Designing a nanobody against an Adhaeribacter DUF6984 protein

The target is a DUF6984 family protein from Adhaeribacter, or possibly one domain of it.

Target sequence: MEKRQLKPEEIKLIEKLLHDKPEAKKLLPQLRTVQVEELPDGGMGSLRFAGSNSPERRLGKEIAAQIGHDVDKVPITVSLRIDNFGDLYELDFWKVNFSPIRQLPEFK

Starting nanobody: EVQLVESGGGLVQAGGSLRLSCVASGITFDLIIYAWYRQPPGNERDWVATIFLDKQYHADSVKGRFTVSRDNAKNTLYLQMNSLEPEDTATYYCWDYSNKIWGQGTLVTVSS

The two are predicted to dock like this:
Amino acid sequence: MEKRQLKPEEIKLIEKLLHDKPEAKKLLPQLRTVQVEELPDGGMGSLRFAGSNSPERRLGKEIAAQIGHDVDKVPITVSLRIDNFGDLYELDFWKVNFSPIRQLPEFK
Amino acid sequence: EVQLVESGGGLVQAGGSLRLSCVASGITFDLIIYAWYRQPPGNERDWVATIFLDKQYHADSVKGRFTVSRDNAKNTLYLQMNSLEPEDTATYYCWDYSNKIWGQGTLVTVSS
Repeated sequence: MEKRQLKPEEIKLIEKLLHDKPEAKKLLPQLRTVQVEELPDGGMGSLRFAGSNSPERRLGKEIAAQIGHDVDKVPITVSLRIDNFGDLYELDFWKVNFSPIRQLPEFK
Repeated sequence: EVQLVESGGGLVQAGGSLRLSCVASGITFDLIIYAWYRQPPGNERDWVATIFLDKQYHADSVKGRFTVSRDNAKNTLYLQMNSLEPEDTATYYCWDYSNKIWGQGTLVTVSS
């Protein structure tokens, strides 16, 4: 509900997801200032990024996806999505057993 | 319009093998994470396996027995099930994480 900046661990995760992505040049500089809302997704930790106020703003595409693990060793799938204007839209988490995320996943 | 259709379920003896298919329509198989889930009769849906690109992940209960594969030319995901046991009896569902879409399910019954 209330907007906030990204936490340091969220920035780290997004930087890893953007590694070697063509979108990184545009998106990486924005990470320190962009605003997000935490989604009511049952403790999965998904984030919606603030963006254009255009009524035509919508989900565009998924630009990065990865699988990591929680501290309980249960896999967490992660997706980074941009809107139709090419700006950050959503960081989505899905823990495969439907339980809340205990810690953001790490990848190699 | 995205749809997932599972097939290949049926009755099989314990120790046997079965191969399930999940055909996707209306999607491109680029960066999509697919998974298999199963719902035993009267129970909740449990994670079985996930595939992303050339990597796959399995629930402990099926490691070494089940393998996931994909054929991008046919837009098809496969689940090869070996050394089946009665506790593997369930309706098996294909899951497209990127589009948040479930298939309709295919029933697997493993008799002792």

The site lies mostly on strands, between target Arg58 and Trp94, and extends into a loop at Val96 to Phe98. Numbering is sequential along each chain, with no antibody scheme. All structures and effects described here are model predictions, untested by experiment. Each mutant is built from, and compared with, the best design so far, called the template. Swaps are always in the binder.

1. Threonine 50 to tyrosine in CDR2 accompanies serine 98 to glycine in CDR3. Thr50 grazes target Ile67 and Val96, while Ser98 hydrogen bonds to target Glu62 and, through its backbone, Arg81. Predicted affinity decreases. The tyrosine packs on target Ile67 and Trp94 and bonds to Thr77, but the glycine loses both serine bonds. Those losses, or crowding by the new ring, may be responsible.

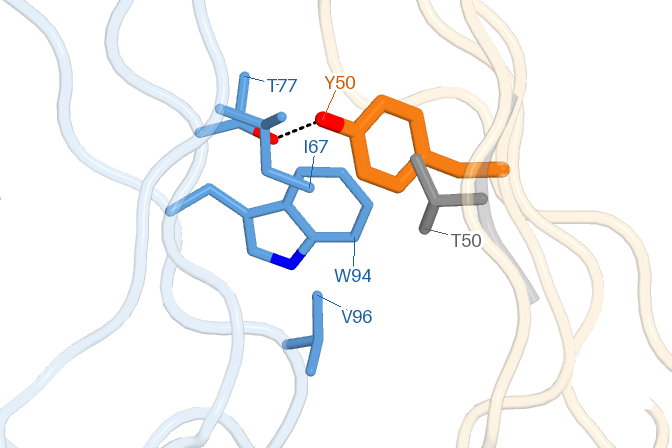
Threonine 50 to tyrosine near target Ile67, Thr77, Trp94 and Val96, with the old side chain gray, the new one orange and target residues blue. In every panel, a dashed line is a polar contact in that particular model; only those that persist from model to model count as bonds in the text.

2. Isoleucine 33 to glutamate in CDR1 is paired with tyrosine 97 to glutamate in CDR3. Ile33 packs on target Ala65, Ile67 and Thr77; Tyr97 lies across the strands, hydrogen bonding to target Thr77 and Asp92. The modelled interface improves, and this mutant becomes the template. Glu33 forms a salt bridge with target Arg81 and a hydrogen bond with Ser79, while Glu97 packs on Asp92 and Trp94. The new polar bonds plausibly outweigh repulsion from target Glu62 and Asp92, although neither swap can be credited alone.

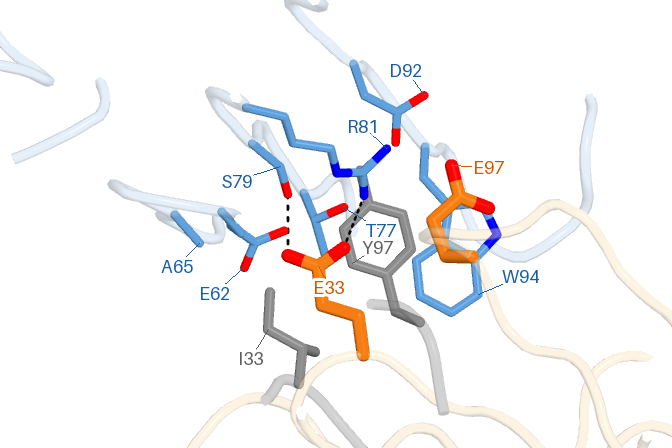
Isoleucine 33 and tyrosine 97 to glutamate, with target Glu62, Ser79, Arg81, Asp92 and Trp94.

3. Phenylalanine 29 to glutamine in CDR1 comes with tryptophan 95 to valine in CDR3. Phe29 rests on target Gly60, and Trp95 on target Trp94 and Phe98. The mutant is a much poorer predicted binder. It cannot be placed reliably on the target, so its contacts are unknown. Removing two aromatic rings probably takes away important packing.

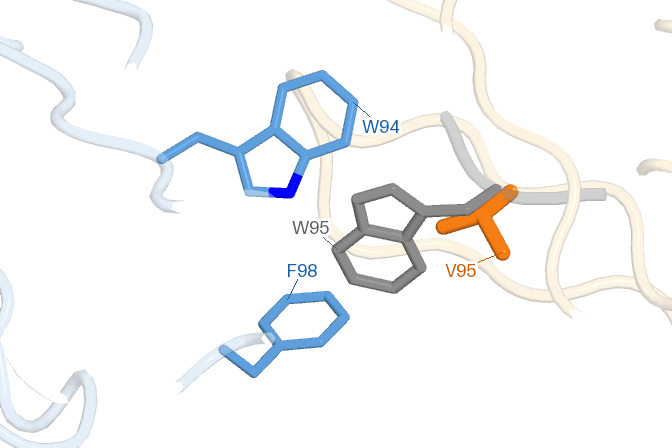
Tryptophan 95 to valine, overlaid on the template's pose beside target Trp94 and Phe98.

4. The only swap is serine 98 to alanine. In the current template, the serine merely brushes target Leu59, Glu62 and Arg81. Predicted affinity increases, and the alanine is carried forward. It makes similarly faint contacts, with target Leu59, Arg81 and Glu90, so these do not explain the gain. Perhaps a hydroxyl with no bonding partner is better removed.

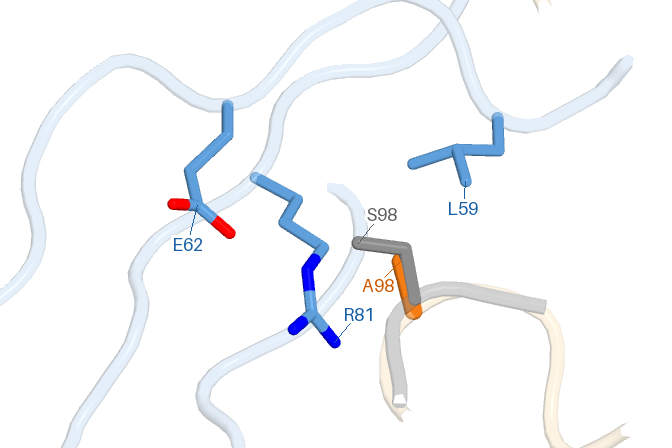
Serine 98 to alanine near target Leu59, Glu62 and Arg81.

5. This mutant changes threonine 50 to tryptophan, replacing a side chain that now packs on target Trp94 and Val96. The modelled interface deteriorates. The indole reaches target Ile67, Thr77 and Trp94 but gives up Val96, and neighboring binder contacts shift. Together with mutant 1, this suggests that a large ring fits poorly here, even when it touches more of the target.

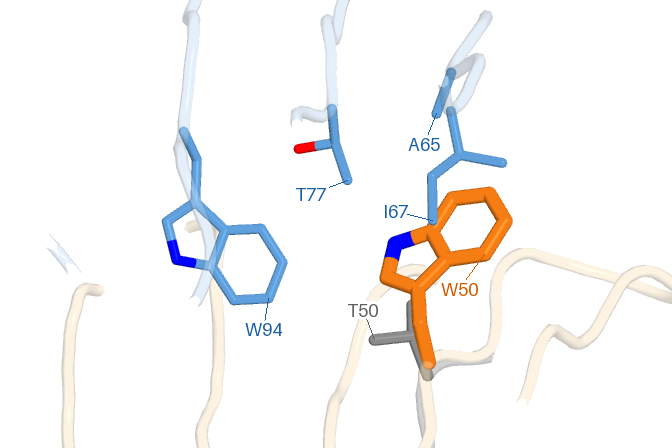
Threonine 50 to tryptophan near target Ile67, Thr77 and Trp94, with the template overlaid on the new pose.

6. Isoleucine 32 to methionine in CDR1 joins leucine 53 to tyrosine in CDR2. The old residues lightly touch target Glu62 and Ala65, respectively. The pair is predicted to strengthen binding, and both swaps enter the template. Tyr53 packs on target Ala65 and hydrogen bonds to Glu62, whereas Met32 has no lasting contact. A ring tipped with a hydroxyl suits this mixed surface, making the tyrosine the likelier contributor, though it is not tested alone.

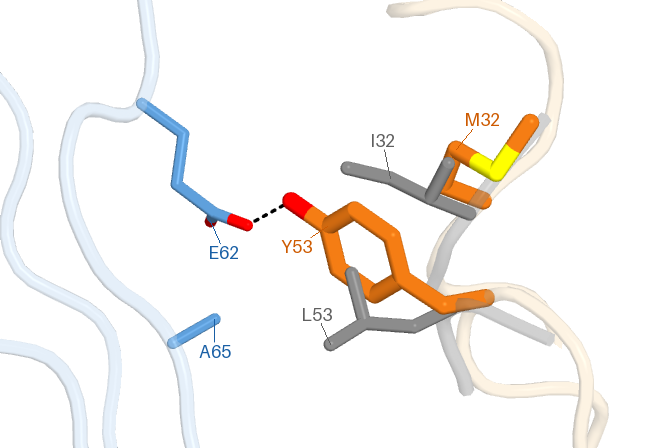
Leucine 53 to tyrosine and isoleucine 32 to methionine, with target Glu62 and Ala65.

7. Phenylalanine 29 to valine is combined with phenylalanine 52 to leucine in CDR2. The first ring covers target Leu59 and Gly60, the second target Ala65, Gln66, Ile67 and Thr77. Predicted affinity decreases sharply. Val29 hardly reaches its partners, and Leu52 loses target Ile67. The smaller side chains apparently cover these strands less well than flat rings do.

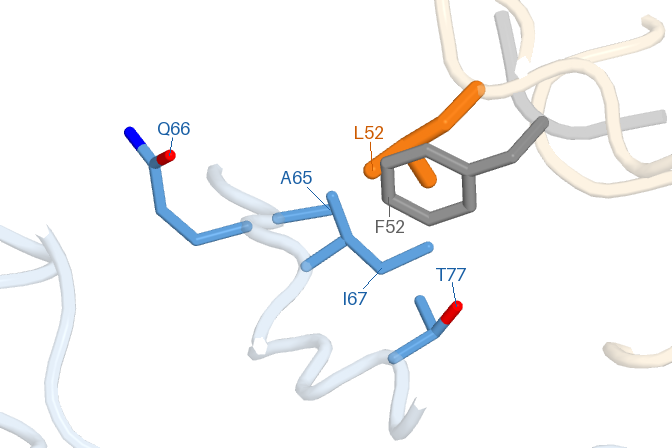
Phenylalanine 52 to leucine against target Ala65, Gln66, Ile67 and Thr77.

8. The swaps are glutamate 33 to glycine and glutamate 97 to lysine. Glu33 bonds to target Ser79 and Arg81, and Glu97 lies on target Trp94 near Asp92. The result is a far poorer predicted binder. Lys97 takes over the Ser79 bond and forms a salt bridge with target Asp92, but brings positive charge close to Arg81, which has lost its glutamate partner. The new salt bridge seems an inadequate substitute, and glycine may also loosen CDR1.

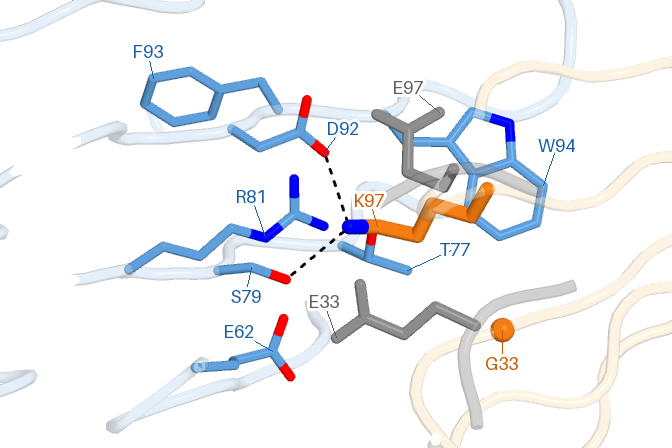
Glutamate 97 to lysine and glutamate 33 to glycine, with target Ser79, Arg81, Asp92 and Trp94.

9. Tyrosine 34 to phenylalanine in CDR1 accompanies tyrosine 57 to leucine in CDR2. Tyr34 grazes target Trp94, while Tyr57 packs on target Ile67 and Pro75. These swaps are predicted to weaken binding. Both new residues keep the same partners, so their contacts offer no clear explanation. Leucine may simply match the proline less well than an aromatic ring.

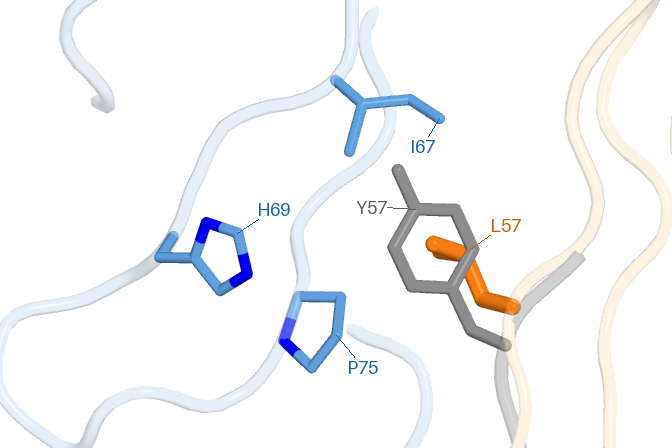
Tyrosine 57 to leucine near target Ile67, His69 and Pro75.

10. Here phenylalanine 29 to valine is paired with glutamate 97 to isoleucine. Phe29 sits on target Leu59 and Gly60, and Glu97 on target Trp94, close to Asp92. The modelled interface deteriorates severely. Ile97 retains Trp94, but Val29 makes no persistent contact. Binder Glu33 and Tyr37 also lose their hydrogen bonds to target Ser79 and Trp94, suggesting that the disturbance spreads.

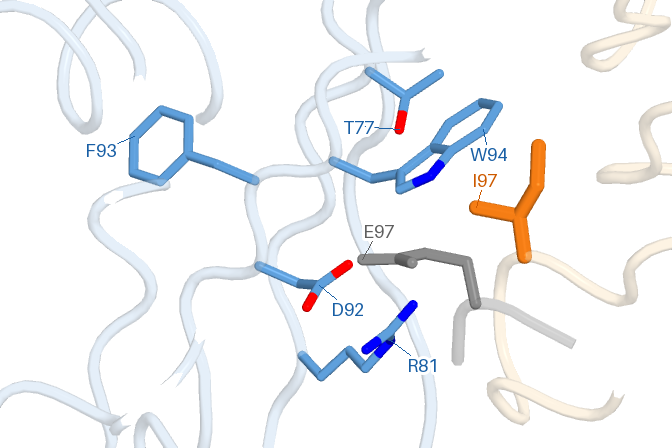
Glutamate 97 to isoleucine among target Thr77, Arg81, Asp92 and Trp94.

11. Methionine 32 to asparagine comes with alanine 98 to leucine. Met32 has no regular partner, and Ala98 skims target Leu59, Arg81 and Glu90. Predicted affinity is essentially unchanged, so the template stays. Asn32 also finds no partner, while Leu98 packs on target Leu59 and Arg81. Both positions appear tolerant, unless the two effects cancel.

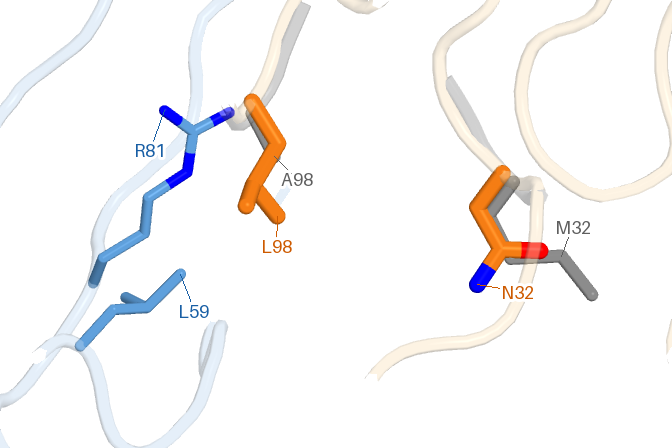
Alanine 98 to leucine and methionine 32 to asparagine, with target Leu59 and Arg81.

12. Isoleucine 27 to tyrosine in CDR1 is combined with lysine 100 to serine in CDR3. Ile27 brushes target Arg58, whereas Lys100 forms salt bridges with target Glu90 and Asp92, near Arg81. The combination is predicted to weaken binding greatly. Tyr27 only grazes target Gly60, and the short, neutral serine makes no steady contact. Losing both salt bridges is the most likely cause.

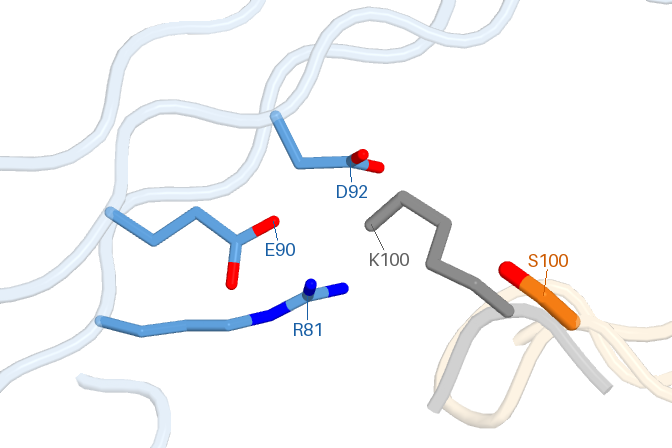
Lysine 100 to serine near target Arg81, Glu90 and Asp92.

13. A single swap, tyrosine 57 to tryptophan, alters the ring lying on target Ile67 and Pro75. There is a large decrease in predicted affinity. Trp57 keeps both partners, but two framework contacts disappear: binder Trp47 leaves target Pro75, and binder Tyr37 loses its bond to target Trp94. The wider ring probably disturbs how the framework sits.

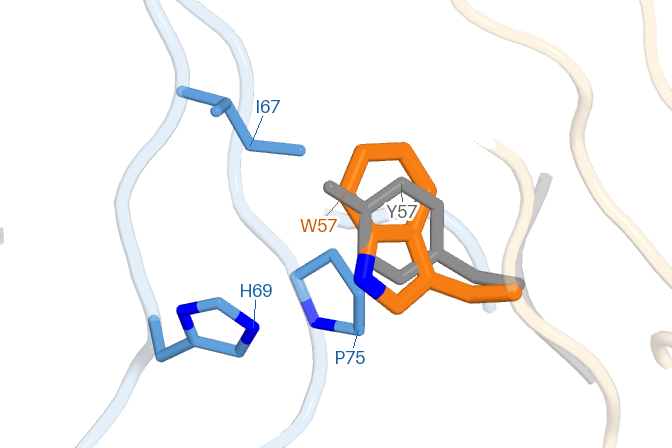
Tryptophan in place of tyrosine 57, near target Ile67, His69 and Pro75.

14. Next is isoleucine 27 to leucine, at a position in faint contact with target Arg58. The modelled interface holds about level, and the swap is not kept. Leucine touches target Leu59 and Gly60 just as lightly, consistent with a peripheral position that contributes little.

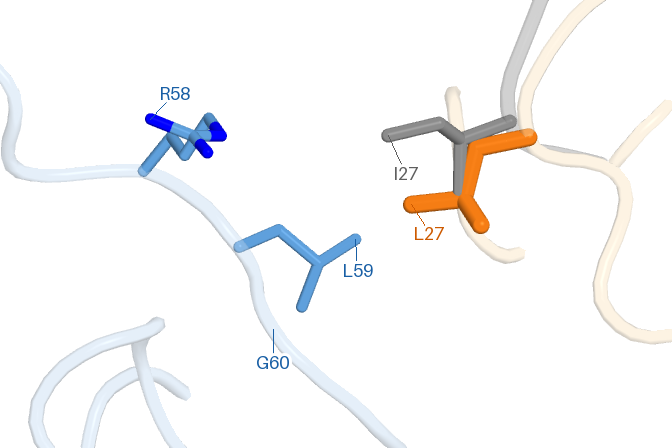
Isoleucine 27 to leucine beside target Arg58, Leu59 and Gly60.

15. Phenylalanine 52 to isoleucine joins lysine 100 to arginine. Phe52 spans target Ala65, Gln66, Ile67 and Thr77, and Lys100 pairs with target Glu90 and Asp92. This is a much poorer predicted binder. Ile52 loses Ala65 and Gln66. Arg100 preserves both salt bridges but approaches target Arg48 as well as Arg81. Reduced packing, added repulsion or both could account for the decline.

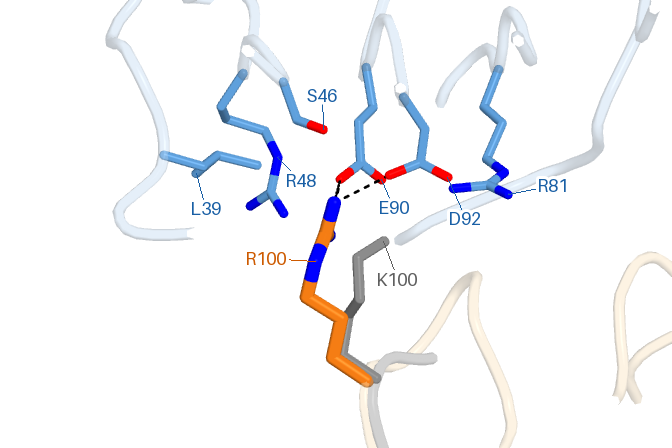
Lysine 100 to arginine among target Arg48, Arg81, Glu90 and Asp92.

16. Tyrosine 57 to serine is made alongside asparagine 99 to tryptophan in CDR3. Tyr57 covers target Ile67 and Pro75, while Asn99 just reaches target Leu59. Predicted affinity falls steeply, and no dependable binding pose emerges. Serine is presumably too small to replace the ring, though the bulky tryptophan may also interfere.

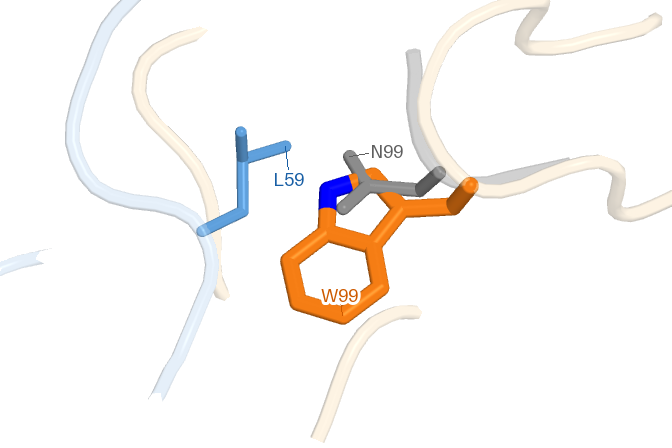
Asparagine 99 to tryptophan, overlaid on the template's pose near target Leu59.

17. Glutamate 97 to isoleucine is made alone, replacing the acid that rests on target Trp94 near Asp92. The swap is predicted to weaken binding. Isoleucine keeps Trp94 and removes the like-charge pairing, yet binder Phe29, Trp47 and Thr50 each lose a contact. Its branched shape may fit less well, but the local contacts do not settle the reason. The larger decline in mutant 10 suggests that valine 29 adds a penalty of its own.

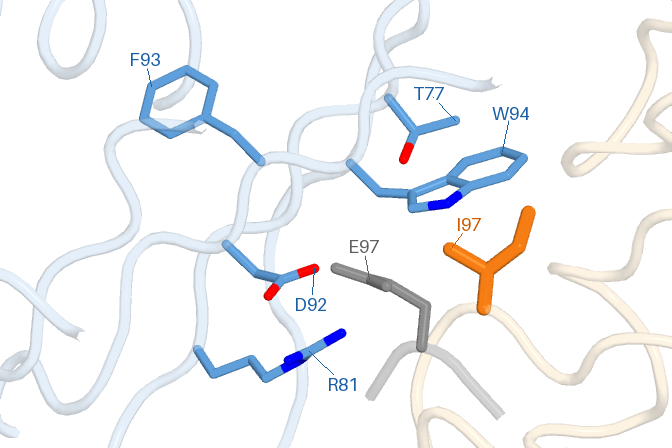
Glutamate 97 to isoleucine as a single swap, near target Arg81, Asp92 and Trp94.

The best design is mutant 6, which carries Met32, Glu33, Tyr53, Glu97 and Ala98. It is a far better predicted binder than the starting nanobody, and its interface is modelled with confidence.

Final sequence: EVQLVESGGGLVQAGGSLRLSCVASGITFDLMEYAWYRQPPGNERDWVATIFYDKQYHADSVKGRFTVSRDNAKNTLYLQMNSLEPEDTATYYCWDEANKIWGQGTLVTVSS

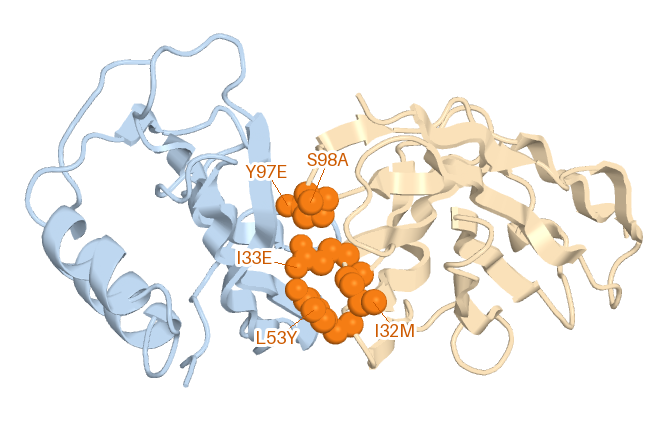
The final complex, with the target pale blue, the binder pale orange and side chains that differ from the start as orange spheres.

The predictions favor aromatic cover around a precise arrangement of charges. Binder Phe29 covers target Leu59 and Gly60, Phe52 and Tyr57 share target Ile67, and Tyr53 adds a hydrogen bond to target Glu62. Binder Tyr37, Trp47, Trp95 and Trp102 engage the stretch from target Trp94 to Phe98, although of these only Trp95 is varied. The preferred charges are glutamate at binder position 33, facing target Arg81 and Ser79, and lysine at 100, facing target Glu90 and Asp92. Glutamate is also favored at 97, despite the nearby acid.

Binder position 50 appears to need a small side chain such as threonine, alanine suffices at 98, and positions 27 and 32 seem to allow some latitude. The models discourage large rings at 50, tryptophan at 57 and, on evidence from paired swaps, shrinking the rings at 29, 52, 57 or 95 or removing the salt bridges at 33 and 100.